Researcher: The target is a SufE family protein from Actinomycetota: MNLRATEIAEDFNFLPEKDRLQLLLEFSENLPPLDPKYGEHPELLERVEECQSPVFIAVDGTADQIRLHFSAPQEAPTTRGFASVLHSALDGLSAQEILDTSDDFPSALGLDKLISPLRVRGMRGMLARIKRKTRELNS

The starting design is a 77-residue minibinder: DELEEDFELVFAQLARLAESGDARMAVELFREYLEDYPDEFPTIARVLARQIEESAGDPERREFLRGLARILRRAAQ

Co-folded model of the target and the binder:
């Protein structure tokens, strides 16, 4: 698992469980705004069907520097938080680094007592789609 | 059981978030829980009722928890 993903998982697990939701919400509030080109062209976004909330992604850039773009609603803070964690862990990495990220990264955050399994599966779905789009971009 | 203990942990954190000025986010997290646990409303109600009773010395926390109970009640209709 790449160094940024490992450090983020360590940050969550360093905190007592009672403080981990606060960290997730900080990620949620810091999700970068969508690049204006996707605001004008929402058809370029792909919905993550695994998520209960309407989450959309796009992947662009080059094989050496992948860029990740997310749209997630304000009323879904867990989903936004997970998208933001994935952005922080993966944005700007090479395609190979993204593909080498463990599929178990969402579980490594230590949120299983705080977040329903349904929401954690949604994050796994987001990661899987990021990897698929990354492969498609670099094929 | 384990799920009830998990709800206690989470709802106490939601009350803390509300006290620190993040009440809107705490409510949105609670709504996510109701969406995710549609078969557990009786358990959620029991946990909230217990926490409301335990918060008698903290009117702000009690008011917030009563607000969550009202949201649960509307969602159950």
């Amino acid at each position: 698992m790449n160094l940024r993903a490992t450090e983020i998982a360590e940050d969550f697990n360093f905190l007592p469980e009672k403080d981990r939701l606060q960290l997730l919400l900080e990620f949620s509030e810091n999700l970068p705004p969508l690049d204006p080109k996707y605001g004008e062209h929402p058809e370029l976004l792909e919905r993550v069907e695994e998520c209960q909330s309407p989450v959309f992604i796009a992947v662009d850039g080059t094989a050496d520097q992948i860029r990740l773009h997310f749209s997630a609603p304000q009323e879904a803070p867990t989903t936004r938080g997970f998208a933001s964690v994935l952005h922080s862990a993966l944005d700007g990495l090479s395609a190979q680094e993204i593909l080498d990220t463990s599929d178990d990264f969402p579980s490594a955050l230590g949120l299983d007592k705080l977040i329903s399994p349904l929401r954690v599966r949604g994050m796994r779905g987001m990661l899987a789609r990021i990897k698929r789009k990354t492969r498609e971009l670099n094929s | 059981d384990e799920l009830e203990e998990d709800f206690e942990l989470v709802f106490a954190q939601l009350a803390r978030l509300a006290e620190s000025g993040d009440a809107r986010m705490a409510v949105e997290l609670f709504r996510e829980y109701l969406e995710d646990y549609p078969d557990e409303f009786p358990t959620i109600a029991r946990v909230l009722a217990r926490q409301i009773e335990e918060s008698a010395g903290d009117p702000e926390r009690r008011e917030f928890l009563r607000g969550l109970a009202r949201i649960l009640r509307r969602a159950a209709q």

Modeller: All structures and binding effects here are computed predictions, not measurements.

Researcher: What is the expected effect of Y37N, in a binder loop?

Modeller: It is expected to diminish binding greatly. The tyrosine rests against target S116, and with asparagine no reliable bound arrangement emerges. The large ring may be needed to support this edge of the interface. The starting design remains the parent.

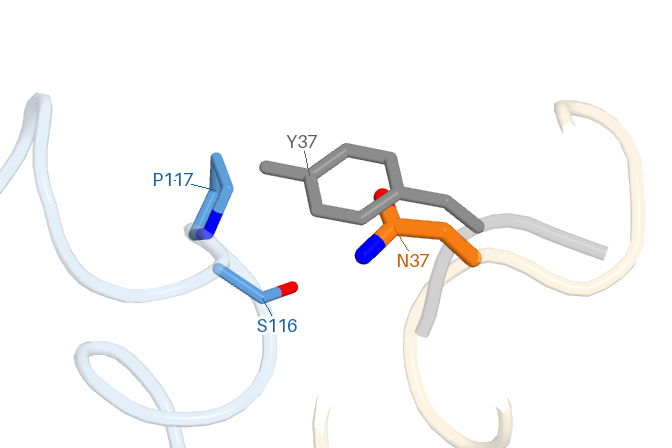
Y37N beside target S116 and P117, with the old side chain gray, the new one orange and target residues blue. Here and below, any dashes link polar atoms that lie close in one sampled model; the discussion ignores those that don't recur across predictions.

Researcher: Do D6E in helix 1 and M25I in helix 2 together improve binding?

Modeller: No, predicted binding is far worse, and both are dropped. In the parent, D6 touches target K113 and M25 touches target L25. The variant has no trustworthy pose to compare, and neither mutation can be singled out.

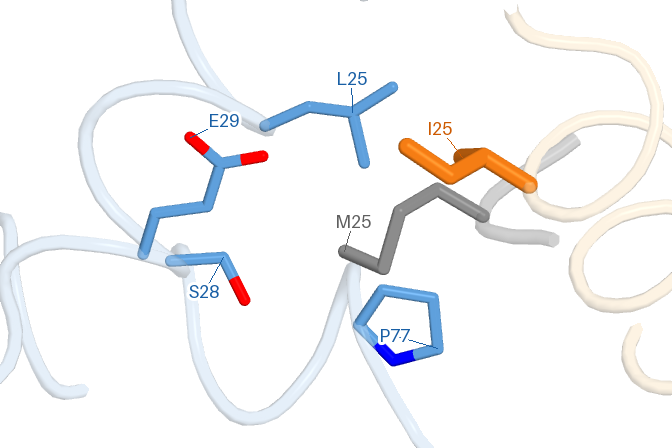
M25I with target L25, S28, E29 and P77.

Researcher: Is D22K, in helix 2, harmful or helpful?

Modeller: Helpful, by the prediction. The aspartate sits near target E29, another negative charge. Lysine forms a salt bridge with that glutamate, and binder M25 now touches it too. Relieving the repulsion probably contributes to the gain. This variant becomes the parent.

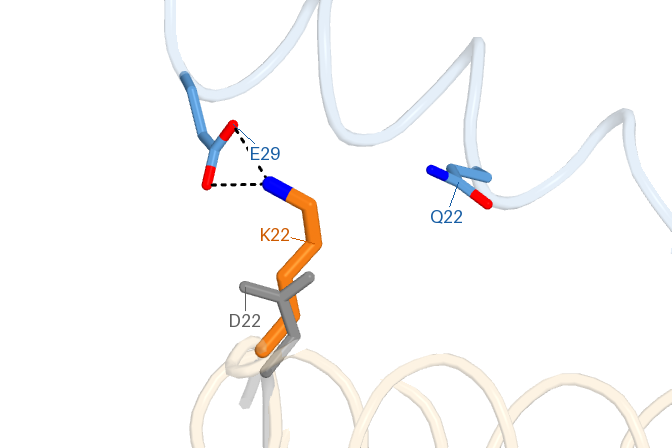
D22K with target Q22 and E29.

Researcher: Assess whether D6N damages binding.

Modeller: It doesn't; modelled binding improves, and N6 is carried forward. Asparagine keeps roughly the size of aspartate without the charge. Both lie against target K113, so the contacts don't explain the gain.

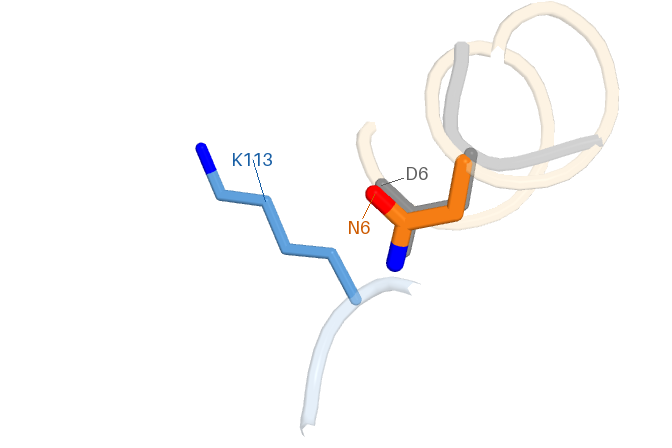
D6N beside target K113.

Researcher: What should we expect from A12E, in helix 1?

Modeller: Weaker predicted binding, so alanine stays. Neither residue makes steady contact with the target. However, neighboring binder Q13 loses its hydrogen bonds to the backbone of target E17 and L21, along with its packing on L21, while binder M25 gains target P77. The glutamate may act indirectly, by shifting how the helix sits.

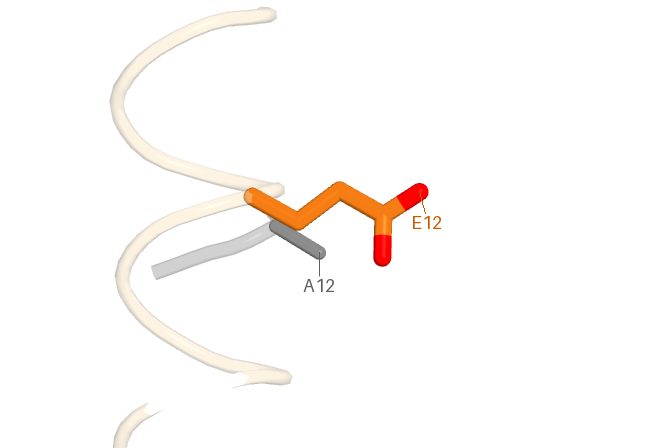
A12E, with no target residue close enough to draw.

Researcher: Does L17K, also in helix 1, improve binding?

Modeller: No, it makes modelled binding worse and is not kept. Leucine packs against target Q22 and L25. Lysine retains L25 and makes a salt bridge with target E29, but leaves Q22. Even new hydrogen bonds from binder N6 and Q13 to the target backbone don't compensate, suggesting that this site prefers nonpolar packing.

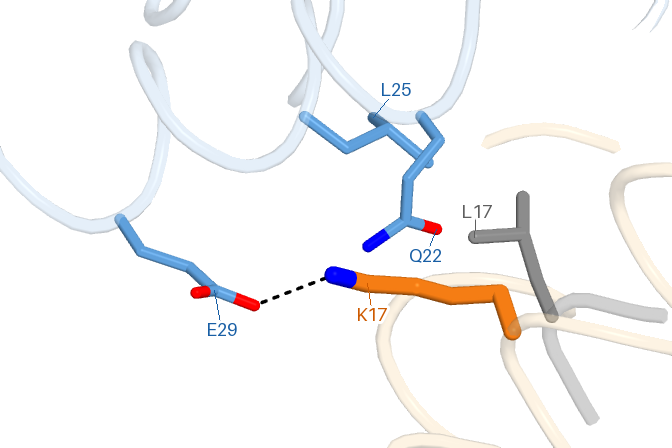
L17K with target Q22, L25 and E29.

Researcher: Is the helix 2 pair K22R and L29M harmful or helpful?

Modeller: Helpful, according to the prediction, and both enter the parent. Arginine preserves the salt bridge to target E29 and also packs against it. Methionine keeps leucine's contacts with target L25 and P77 and reaches target L21 as well. Its flexible chain may suit that hydrophobic patch, though either mutation could be responsible.

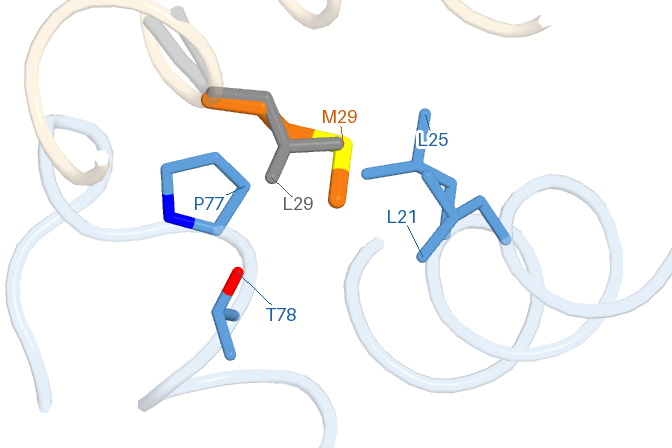
L29M with target L21, L25, P77 and T78.

Researcher: Assess whether Q13F, L17F and M25H together damage binding.

Modeller: They do; predicted binding suffers badly, and the parent stands. F13 lies against target L21, Q22 and L25 but cannot make glutamine's hydrogen bonds to the target backbone. F17 keeps target Q22 and L25, while H25 leaves target L25 and only grazes Q74 and P77. Binder R16 also loses its hydrogen bond to target K18 and its salt bridge to target D19. The rings may crowd the interface, but no single mutation can be blamed.

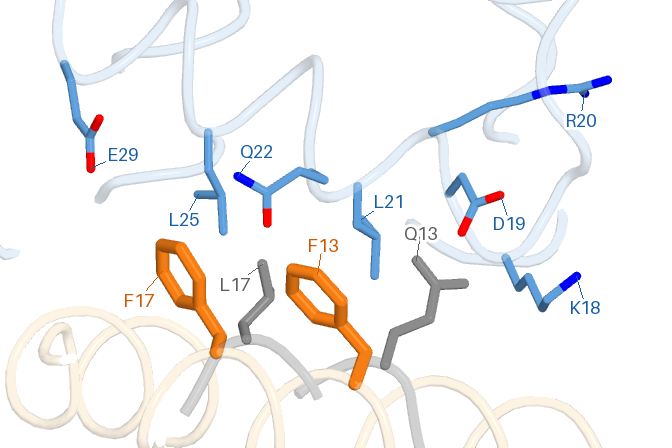
Q13F and L17F with target K18, D19, L21, Q22 and L25.

Researcher: What is the expected effect of combining E2R, Q13S and R22N?

Modeller: They are expected to enhance binding, and the variant becomes the parent. Position 2 has no steady target contact either way. Serine retains packing on target K18 and L21 without glutamine's backbone hydrogen bonds. N22 trades the salt bridge to target E29 for contact with target L25. Binder L9 gains target E17 and K113, while binder E32 loses target P77 and its salt bridge to R119. The credit can't be divided, but the lost polar contacts appear dispensable in this combination.

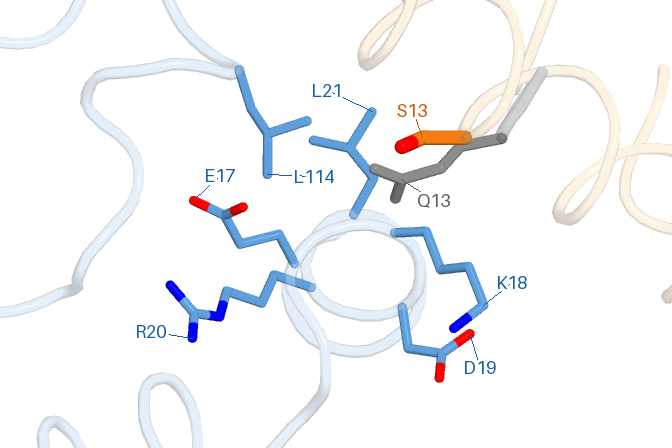
Q13S with target E17, K18, L21 and L114.

Researcher: Does M29F improve binding?

Modeller: No, it's roughly neutral in the prediction, so methionine stays. Phenylalanine keeps target L21 and L25 and exchanges P77 for I115. Binder E32 recovers target P77 and its bridge to R119, while binder N22, M25 and E28 lose some packing. The patch seems to accept different hydrophobic shapes.

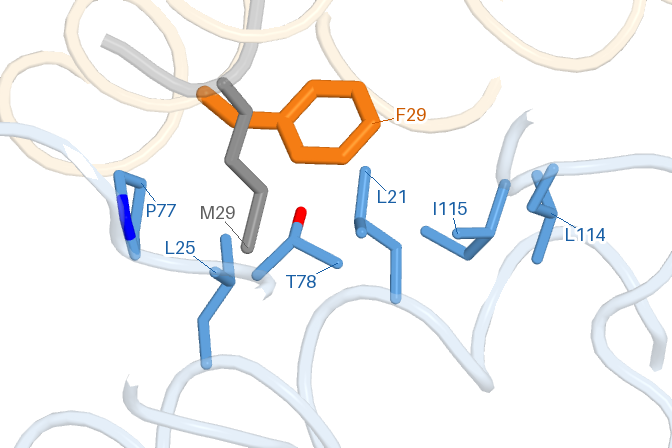
M29F with target L21, L25, P77 and I115.

Researcher: Are L9I, E28L and Y37Q, taken together, harmful or helpful?

Modeller: Harmful, the prediction says, and none is kept. L9 touches target E17, K18, K113 and L114, whereas isoleucine, which branches nearer the backbone, keeps only E17. L28 contacts target E75 and P77 just as glutamate does. Q37 scarcely reaches target S116, where tyrosine packs. Reduced packing at binder positions 9 and 37 is a plausible cause, though neither is isolated.

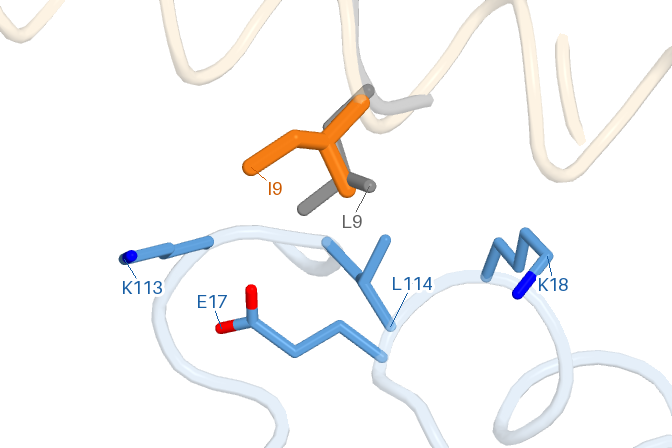
L9I with target E17, K18, K113 and L114.

Researcher: Assess whether L17R damages binding.

Modeller: It does; modelled binding falls sharply, and leucine stays. In this parent, leucine lies against target L21 and Q22. Arginine leaves both for target L25 and a salt bridge with E29. New hydrogen bonds appear elsewhere, but binder L9 loses target K113, and binder S13 and R16 stop packing on target K18. As with lysine, charge pairing seems a poor substitute for leucine's fit.

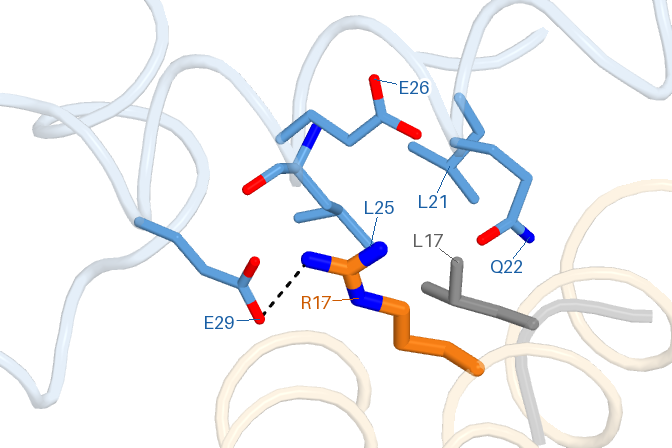
L17R with target L21, Q22, L25 and E29.

Researcher: What is the expected effect of E28L alone, in helix 2?

Modeller: Essentially none on predicted binding, and the parent is unchanged. Either side chain rests on target E75 and P77, though binder M29 loses target L21 in the variant. This suggests that the earlier variant containing E28L owes its decline mainly to L9I, Y37Q or both.

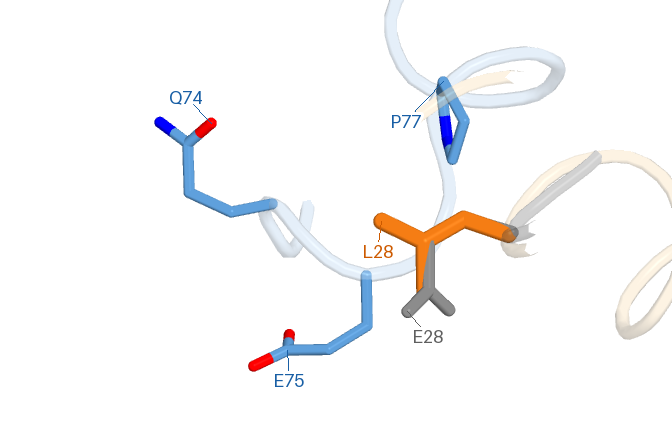
E28L with target Q74, E75 and P77.

Researcher: Do L9D and D36M together improve binding?

Modeller: No, they make predicted binding far worse, leaving no dependable pose, and both are dropped. L9D puts a negative charge where leucine packs against target E17, K18, K113 and L114. D36M, in helix 2, removes the carboxylate that hydrogen-bonds to target S116 and pairs with target R119. Either change could account for the result.

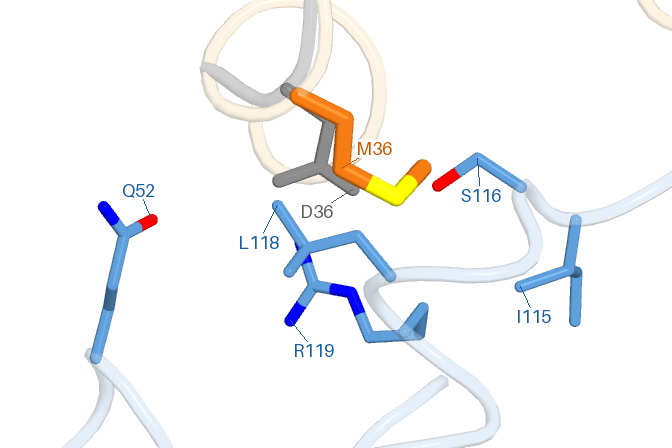
D36M with target I115, S116, L118 and R119.

Researcher: Is the combination of R2E, V10K and L17R harmful or helpful?

Modeller: Very harmful in the prediction, so the parent stands. Position 2 still makes no steady target contact. K10 replaces valine's packing on target L114 with a hydrogen bond to its backbone. R17 again swaps target L21 and Q22 for L25 and E29, and packing on target K18 is reduced. L17R alone gives a large drop, so this says little about the other mutations.

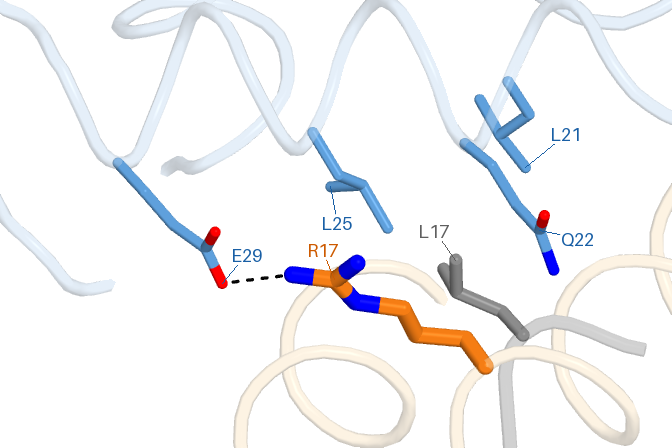
L17R with target L21, Q22, L25 and E29.

Researcher: Assess whether M25S damages binding.

Modeller: It doesn't; predicted binding is stable, though the parent keeps methionine. Serine still touches target L25 but no longer reaches target P77. A long hydrophobic side chain seems unnecessary here.

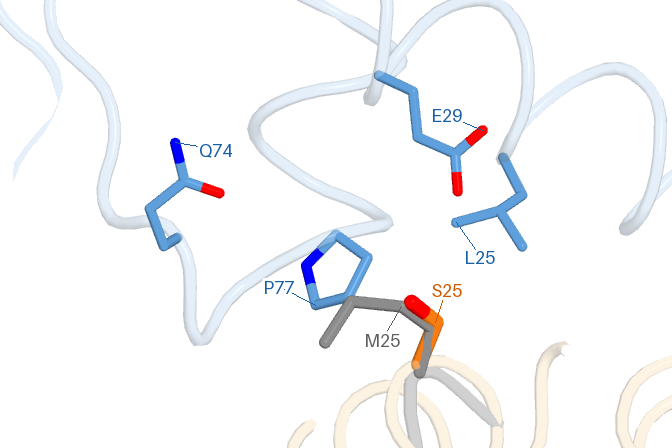
M25S with target L25, E29, Q74 and P77.

Researcher: What is the expected effect of L17Q?

Modeller: It is expected to diminish binding, and is not kept. Glutamine retains target Q22 but exchanges L21 for L25. Elsewhere, binder L9, S13 and E28 lose target E17, K18 and E75, respectively. Since an uncharged polar residue also falls short, the likely problem is losing leucine's nonpolar fit, beyond any effect of charge.

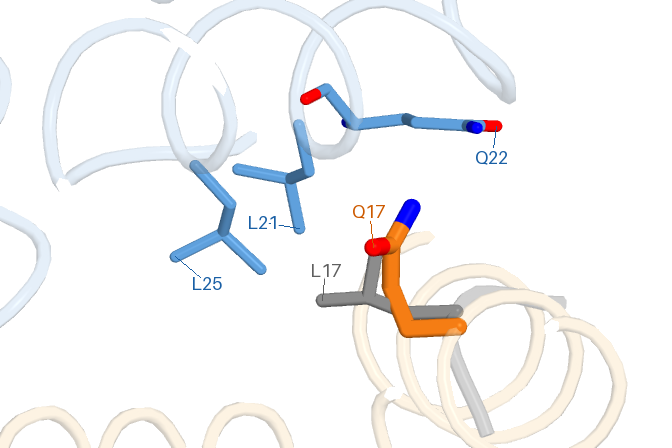
L17Q with target L21, Q22 and L25.

Researcher: Which design is best overall, and what does this target want from a binder?

Modeller: The best carries E2R, D6N, Q13S, D22N and L29M relative to the start: DRLEENFELVFASLARLAESGNARMAVEMFREYLEDYPDEFPTIARVLARQIEESAGDPERREFLRGLARILRRAAQ

It has a confidently modelled interface and is predicted to bind far better than the starting design.

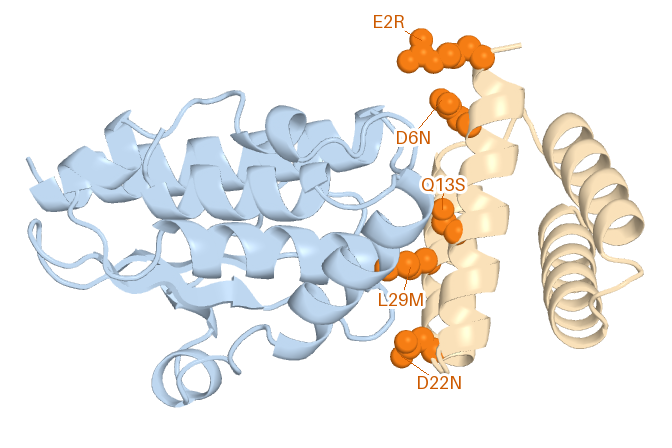
The final complex, with the target pale blue, the binder pale orange and side chains that differ from the start as orange spheres.

Modeller: The predictions favor hydrophobic side chains over target L21, L25 and P77, with leucine at binder position 17 and methionine or phenylalanine at 29. Binder L9 and V10 cover target L114, and Y37 rests on target S116. The evidence is clearest for L17 and Y37, which were changed individually.

The favored design also has an acidic stretch. Binder E32 hydrogen-bonds to target T78 and T79, E35 and D36 pair with target R119, and D36 hydrogen-bonds to target S116. Binder R16 pairs with target D19. These roles rest mainly on the modelled structure.

At binder position 6, the predictions prefer asparagine to aspartate. Position 22 appears to do better without a negative charge facing target E29, and need not make a salt bridge. Serine is compatible with position 13, while 25 tolerates serine and 28 tolerates leucine.

They argue against charged or polar replacements for binder L17, asparagine at 37, glutamate at 12 and, less certainly, aromatic rings at 13 and 17 together. On this surface, a new salt bridge seems a poor trade for existing hydrophobic packing.